User: What is the target, and where does the binder sit on it?

Model: The target is a DUF5678 domain-containing protein, possibly just one domain of it. The binder, a nanobody, sits on a mostly helical site with both hydrophobic and charged side chains. Every structure and binding effect here is computed, not measured.

User: Here is the target: MEKETFISKIEEERLKAEKGSLTEKLSEIADFVKEKYGANIWFVEIMGKRHSYIAGHKEESFLPAEVIYLSERYAVVSNEWEKIKEKEAVVNLCKVTVSE

And the starting nanobody: QVQLQESGGGLVQAGGSLRLSCAASGRTSSIYAMGWYRQAPGKEREFVATIILRSITNYADSVKGRFTISRDNAKNTVYLQMNSLKPEDTAVYYCAAADELSPSDGTEPGDYDYWGQGTQVTVSS

Co-folded model of the target and the binder:
Amino acid sequence: MEKETFISKIEEERLKAEKGSLTEKLSEIADFVKEKYGANIWFVEIMGKRHSYIAGHKEESFLPAEVIYLSERYAVVSNEWEKIKEKEAVVNLCKVTVSE
Amino acid sequence: QVQLQESGGGLVQAGGSLRLSCAASGRTSSIYAMGWYRQAPGKEREFVATIILRSITNYADSVKGRFTISRDNAKNTVYLQMNSLKPEDTAVYYCAAADELSPSDGTEPGDYDYWGQGTQVTVSS
């Protein structure tokens, strides 16, 4: 019991640290996009049929949001993609960031 | 109008460690990414590591797990901590910087607008 609990706790702390680091990096991208283009983007984790917010600037808007899948586990969302002139470069940076 | 100055190169025994520094000066407020490249005699210049924004890093497979790139938030200085050095790491190491986001992942030399003059790293057997 104690050995199993100790090993499980180490694994939980490692997973929490990894996700926290990813969240910080994704927030950096969202801040950059807002500063450079005036656009809000945010990131979600794909959990089966649900998308769970993890980082970025999510605004409530009447405009339809477009989802761009970064991997099987993560996606980036915005209703302001038209403001982002270098969209391909931004999406590629997001893909590299989630794949590490 | 950005100038890059590398330092910290030298001679080190295999298995040793070395820390390179790259100080940026000039109009540094627009620097988006900084990275390290290296060139051994008779070889093409190759990607080593890059740091994009504050903490988004990428590494060449040959150095992953041994080298760490970092950035001093209070200064326009980037560091390359090189551990477990091997003779094949012997090269001139160049610092590079970019002030524009590129559609690549920061691994192409064409992504970078500014280059330093290089610092020699020699790893002896």

Numbering runs sequentially along each chain, not by an antibody scheme. Each design makes one edit to the baseline, the best design so far.

Binder Ser102, in CDR3, only grazes target Ala89. Ser102 to Gly: good idea or bad idea for binding?

Model: Neither, really. Predicted binding holds steady, and Ser stays. Gly is just as marginal against Ala89, so the serine hydroxyl probably contributes little.

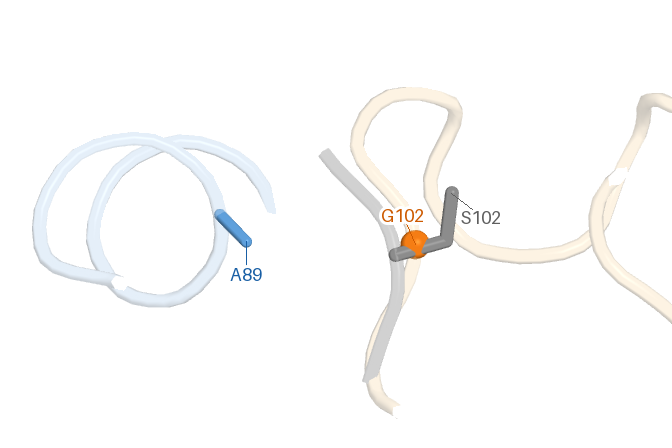
Binder Ser102 to Gly, with the old side chain in gray, the new residue in orange and target Ala89 in blue. Only one of the repeated predictions is pictured each time, with dashes for its possible hydrogen bonds; the text follows the consensus of the predictions, so the two can differ.

User: Binder Ile56, in CDR2, rests against target Lys25 and Ile29. Would Ile56 to Asp disrupt binding?

Model: Yes, predicted binding is severely disrupted, and no reliable bound arrangement emerges. The likely cause is a charge placed where hydrophobic packing used to be.

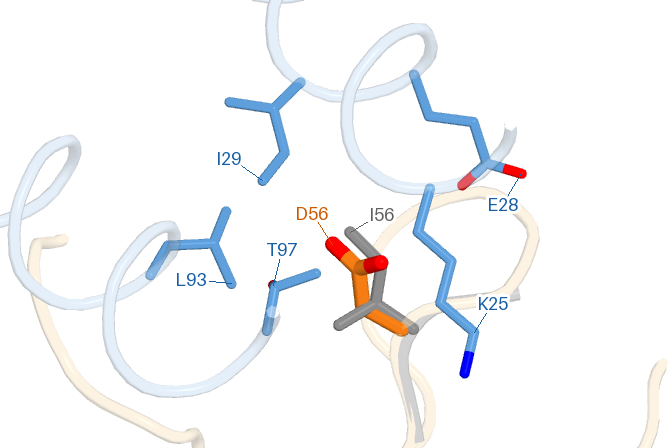
Ile56 to Asp, laid onto the baseline's pose, with target Lys25, Glu28, Ile29, Leu93 and Thr97.

User: Binder Leu53, in CDR2, nestles against target Glu28, Ile29 and Phe32. True or false: the Leu53 to Val design binds less tightly than the baseline.

Model: True, it is predicted to bind less tightly. Its placement on the target becomes uncertain. The shorter Val may be unable to span those residues.

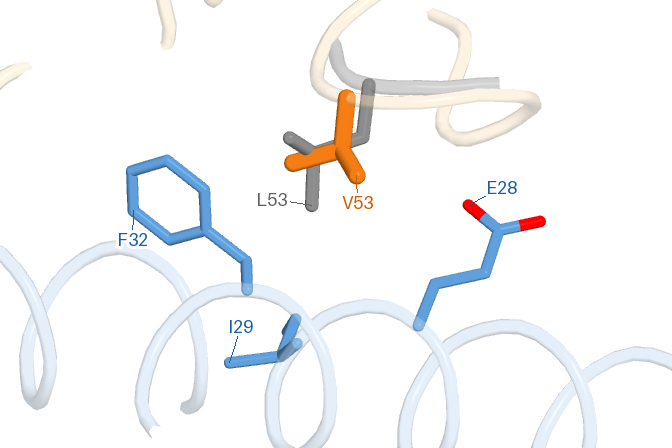
Leu53 to Val, with target Glu28, Ile29 and Phe32.

User: At that same position, what is the expected effect of Leu53 to Phe?

Model: It is expected to diminish binding, again without a dependable pose. Since both a smaller and a larger hydrophobic residue lose ground, shape seems to matter here. Leu stays.

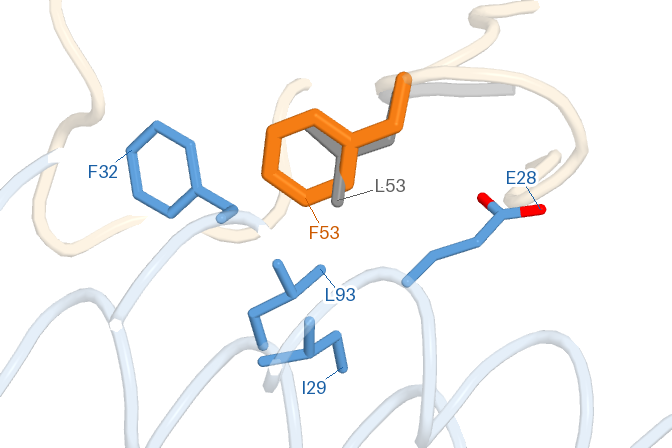
Leu53 to Phe, with target Glu28, Ile29, Phe32 and Leu93.

User: Binder Pro103, in CDR3, makes a backbone hydrogen bond to target Asn92. Pro103 to Ser: good idea or bad?

Model: Neither. Modelled binding holds steady, so Pro remains. Ser keeps the backbone bond, which apparently does not need the proline ring.

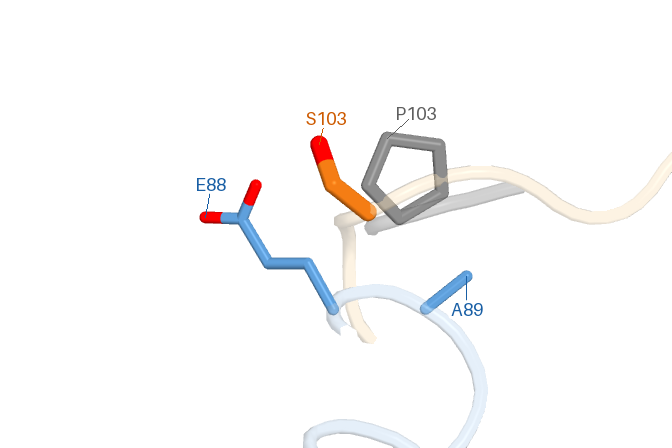
Pro103 to Ser, with target Glu88 and Ala89.

User: Binder Ser55, in CDR2, hydrogen-bonds to target Glu28 through both backbone and side chain. Would Ser55 to Trp disrupt binding?

Model: No, predicted binding looks undisturbed. Trp gives up those bonds, lies across target Lys25, Glu28, Ile29 and Thr97, and hydrogen-bonds to Thr97. Binder Leu53 gains target Leu93, binder Ile56 gains target Val96, and binder Lys75 forms a salt bridge with Glu28. However, binder Ile52 leaves Leu93, and binder Leu53 and Arg54 stop packing against Glu28. The gains and losses plausibly cancel, and Ser stays.

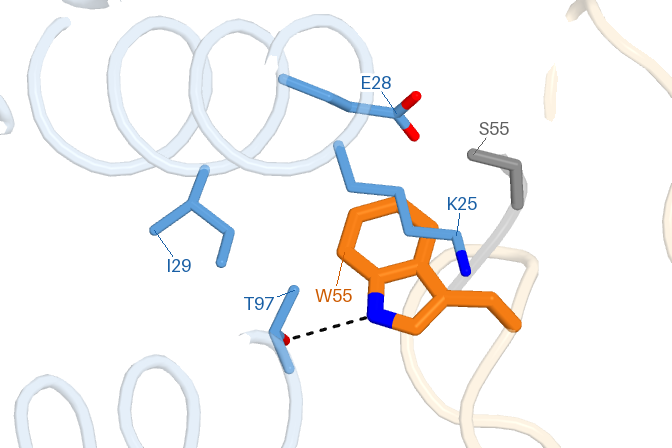
Ser55 to Trp, with target Lys25, Glu28, Ile29 and Thr97.

User: Binder Tyr32, in CDR1, has no consistent contact with the target. True or false: Tyr32 to Val weakens binding.

Model: False; the design is predicted to bind more tightly and becomes the baseline. Val meets the target's Phe32, while binder Ile56 and Leu101 both gain contact with target Leu93. A compact hydrophobic side chain may let the surfaces settle together better than bulky Tyr does.

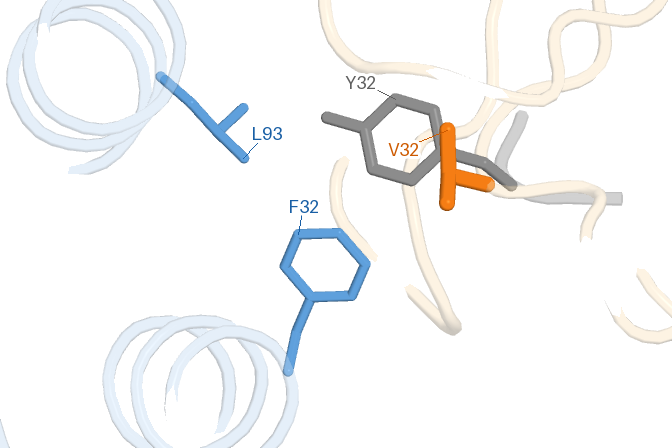
Binder Tyr32 to Val, with target Phe32 and Leu93.

User: Binder Arg54, in CDR2, engages target Glu28 through packing, a backbone hydrogen bond and a salt bridge. What is the expected effect of Arg54 to His?

Model: Essentially none is expected, so Arg stays. His keeps the packing and backbone bond but loses the salt bridge, suggesting that the charge pair adds little.

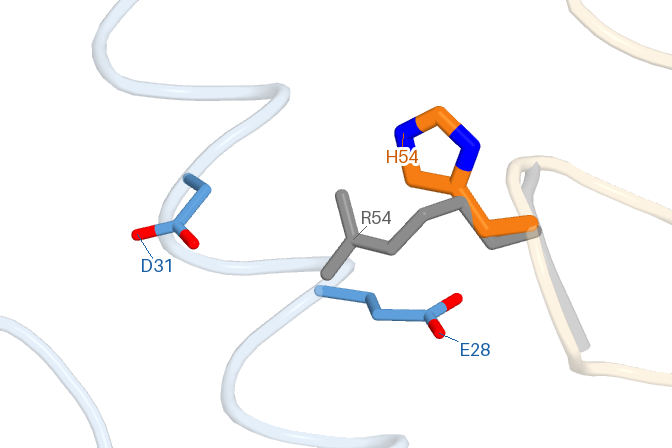
Arg54 to His, with target Glu28 and Asp31.

User: Binder Asp105, in CDR3, leans on target Val96. Asp105 to Leu: good idea or bad?

Model: Good idea: predicted affinity rises, and the edit is carried forward. Leu covers target Asn92, Leu93 and Val96. Nearby, binder Leu101 and Pro103 settle against target Ala89, though Leu101 leaves target Phe32. This largely hydrophobic helix face probably suits Leu better than a carboxylate, which is costly to strip of water.

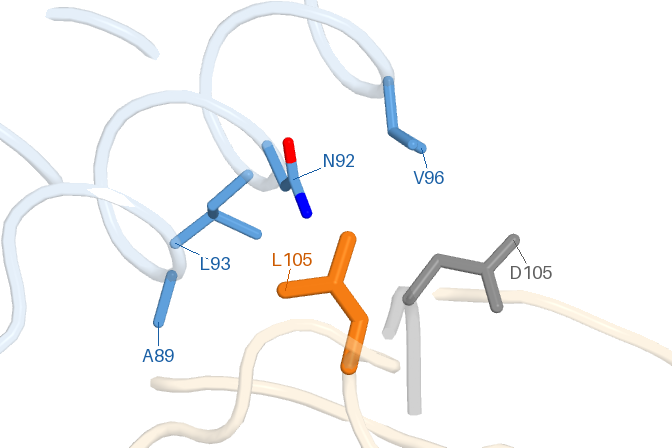
Asp105 to Leu, with target Ala89, Asn92, Leu93 and Val96.

User: Binder Ser102 still just brushes target Ala89. Would Ser102 to Ile disrupt binding?

Model: Yes, computed binding weakens, so Ser stays. Ile also hardly reaches Ala89, and the contacts do not explain the loss.

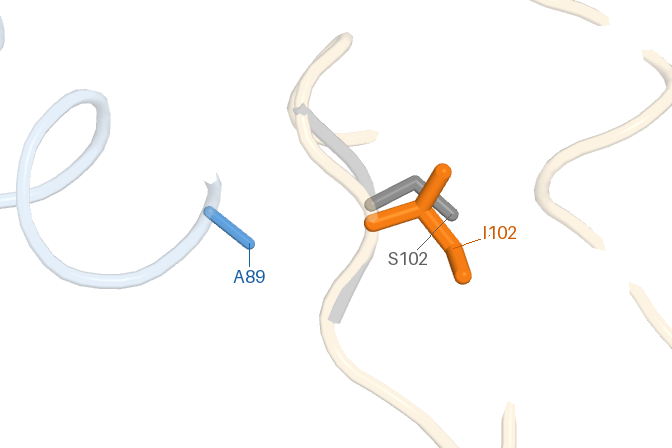
Ser102 to Ile, with target Ala89.

User: Binder Asp99, in CDR3, has only glancing contact with target Lys36. True or false: the Asp99 to Leu design binds less tightly than the baseline.

Model: False; predicted binding is roughly equal. Leu is just as peripheral, so the negative charge seems dispensable.

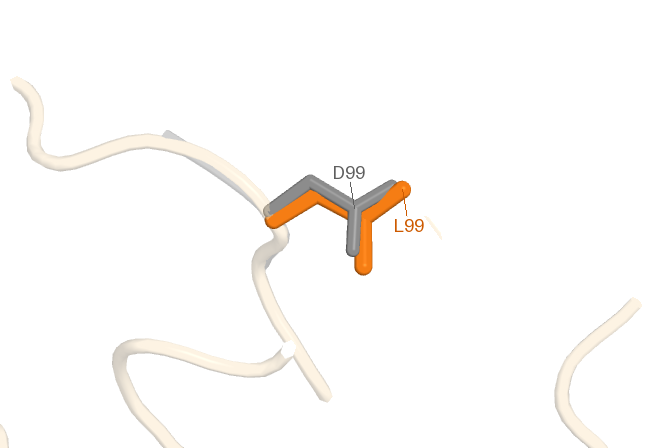
Asp99 to Leu, with no target residue close enough to draw.

User: In this baseline, binder Arg54 has packing and a backbone hydrogen bond with target Glu28. What should I expect from Arg54 to Lys?

Model: No real effect on binding is expected. Lys preserves both contacts, which presumably do not need arginine's particular tip. The baseline stands.

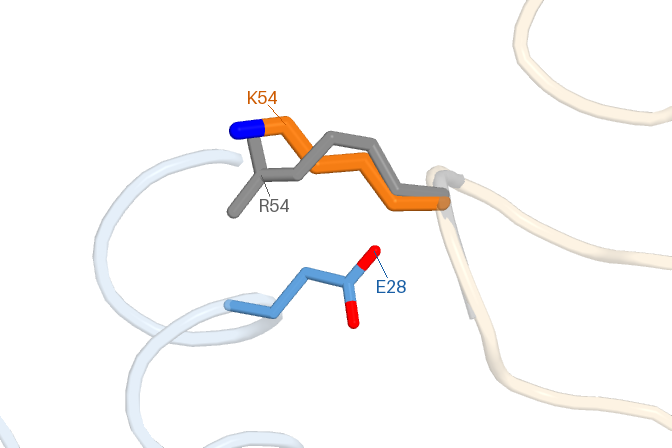
Arg54 to Lys, with target Glu28.

User: Back to binder Asp99, at the fringe of target Lys36. Asp99 to Arg: good idea or bad?

Model: Neither, really. Modelled binding is steady. Arg scarcely meets Lys36, probably too little for the reversed charge to matter.

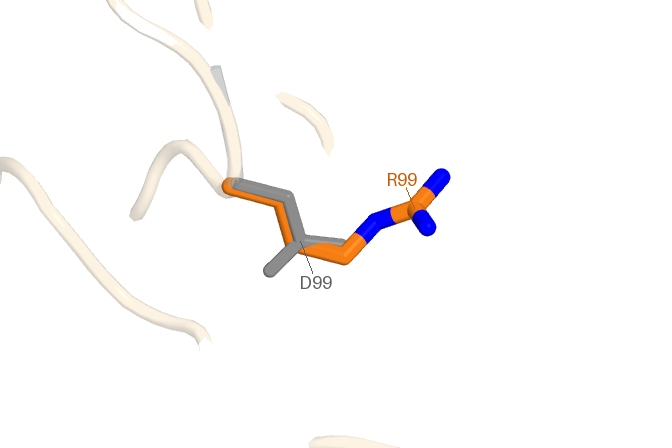
Asp99 to Arg, with no target residue near enough to show.

User: Binder Ile56 now touches target Leu93 as well as Lys25 and Ile29. Would Ile56 to Asp disrupt binding in this baseline?

Model: Yes, predicted binding drops, and Ile stays. Asp keeps the Leu93 contact and hydrogen-bonds to target Thr97, but loses Lys25 and Ile29 and sits near target Glu28 and Glu100, both negative like itself. Binder Arg54 trades its backbone bond to Glu28 for a salt bridge, and binder Asp99 gains a backbone bond to target Lys36. Repulsion and lost packing likely outweigh the new polar contacts.

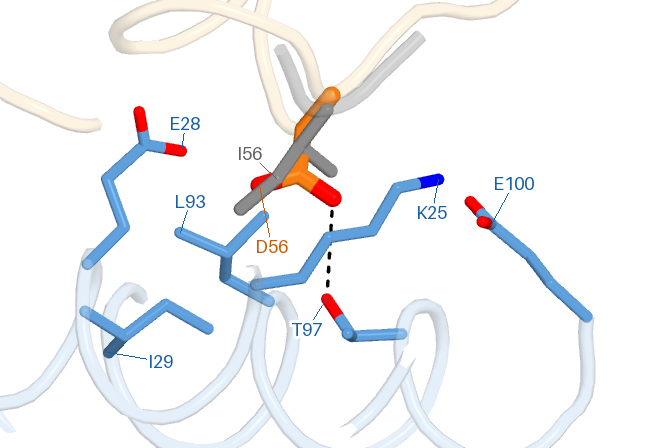
Ile56 to Asp, with target Lys25, Glu28, Ile29, Leu93, Thr97 and Glu100.

User: In the baseline, binder Asp99 still only skims target Lys36. True or false: Asp99 to Glu weakens binding.

Model: False; computed binding is about equal, and Asp remains. The longer Glu makes no firmer contact. With Leu and Arg also tolerated, this position appears to contribute little.

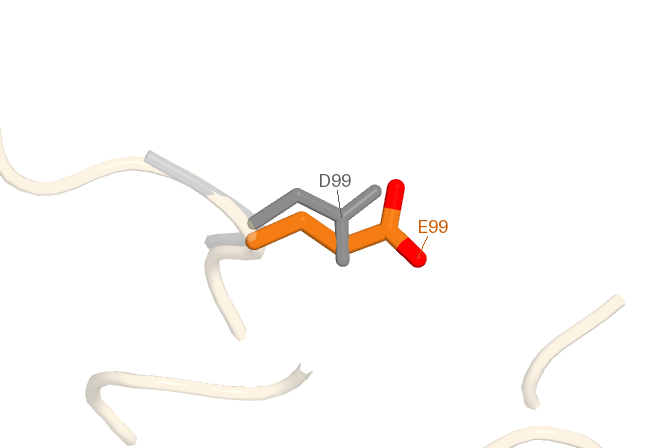
Asp99 to Glu, with no target residue close enough to draw.

User: Binder Asn58, in CDR2, makes no lasting target contact. Briefly, what is the expected effect of Asn58 to Leu?

Model: It is expected to enhance binding, and this design becomes the baseline. Leu reaches target Val96, which binder Leu105 also touches, probably extending the same hydrophobic patch.

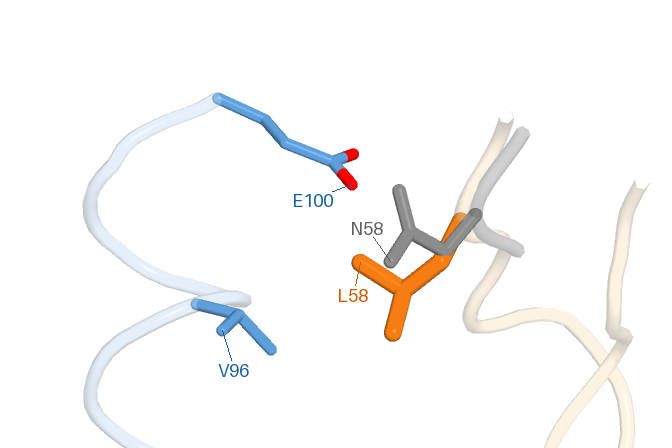
Asn58 to Leu, with target Val96 and Glu100.

User: Binder Arg54 now lies against target Glu28 and forms a salt bridge with it. Would Arg54 to Lys disrupt binding here?

Model: No, predicted binding looks undisturbed, and Arg stays. Lys keeps the packing, with a backbone hydrogen bond in place of the salt bridge. As with His, the bridge seems optional.

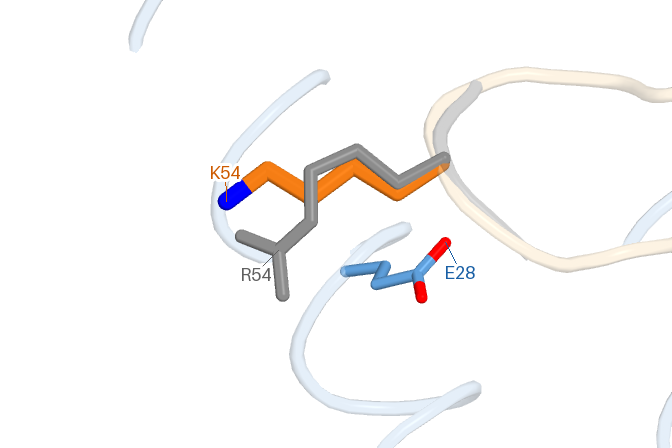
Arg54 to Lys, beside target Glu28.

User: Binder Leu105 covers target Asn92, Leu93 and Val96. True or false: the Leu105 to Phe design binds less tightly than the baseline.

Model: True, it is predicted to bind less tightly, so Leu stays. Phe touches the same residues, and binder Leu101 regains target Phe32, so the contacts alone do not account for the drop. The rigid ring may fit the helix less well.

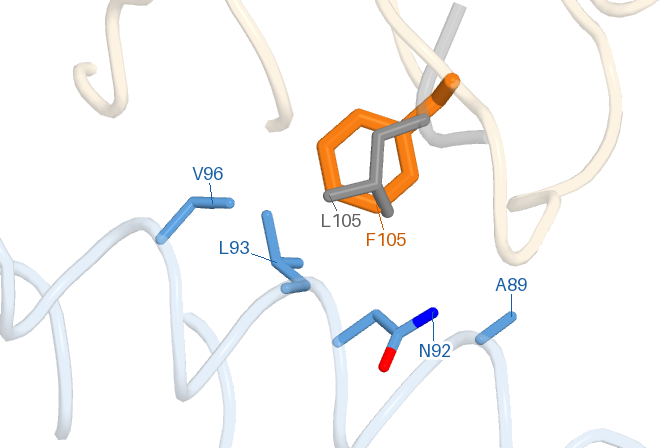
Leu105 to Phe, with target Ala89, Asn92, Leu93 and Val96.

User: Which design is best overall?

Model: The one combining Tyr32 to Val, Asp105 to Leu and Asn58 to Leu. It is predicted to bind far better than the start, with a confidently modelled interface.

Its sequence is: QVQLQESGGGLVQAGGSLRLSCAASGRTSSIVAMGWYRQAPGKEREFVATIILRSITLYADSVKGRFTISRDNAKNTVYLQMNSLKPEDTAVYYCAAADELSPSLGTEPGDYDYWGQGTQVTVSS

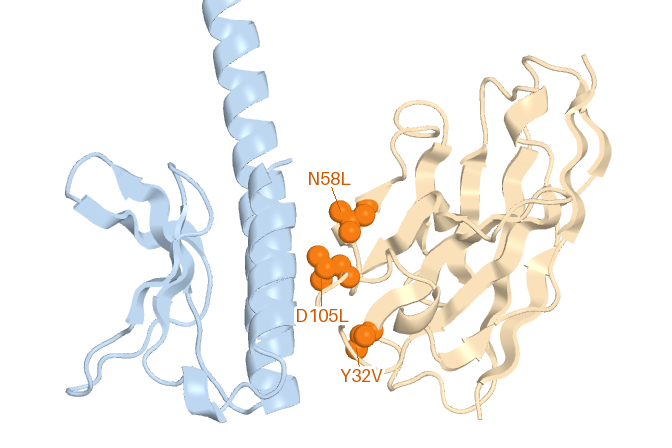
The final complex, with the target in pale blue, the binder in pale orange and the side chains that differ from the start as orange spheres.

User: So what does this target want from a binder?

Model: The predictions favor aliphatic side chains against its helices. Binder Val32 and Leu53 meet target Phe32, and binder Leu53 and Ile56 cover target Ile29. Binder Ile52, Ile56, Leu101 and Leu105 gather around target Leu93, although positions 52 and 101 are untested. Binder Leu58 and Leu105 share target Val96.

Polar contacts accompany this core, from binder Arg54 and Ser55 to target Glu28 and from binder Pro103 to target Asn92. Those binder positions tolerate the replacements tried, as does position 99.

On the binder, the predictions disfavor Asp at 56 or 105, Phe at 53 or 105, Tyr at 32, Val at 53 and Ile at 102. Hydrophobic side chains appear to help where they both reach the target and fit its shape.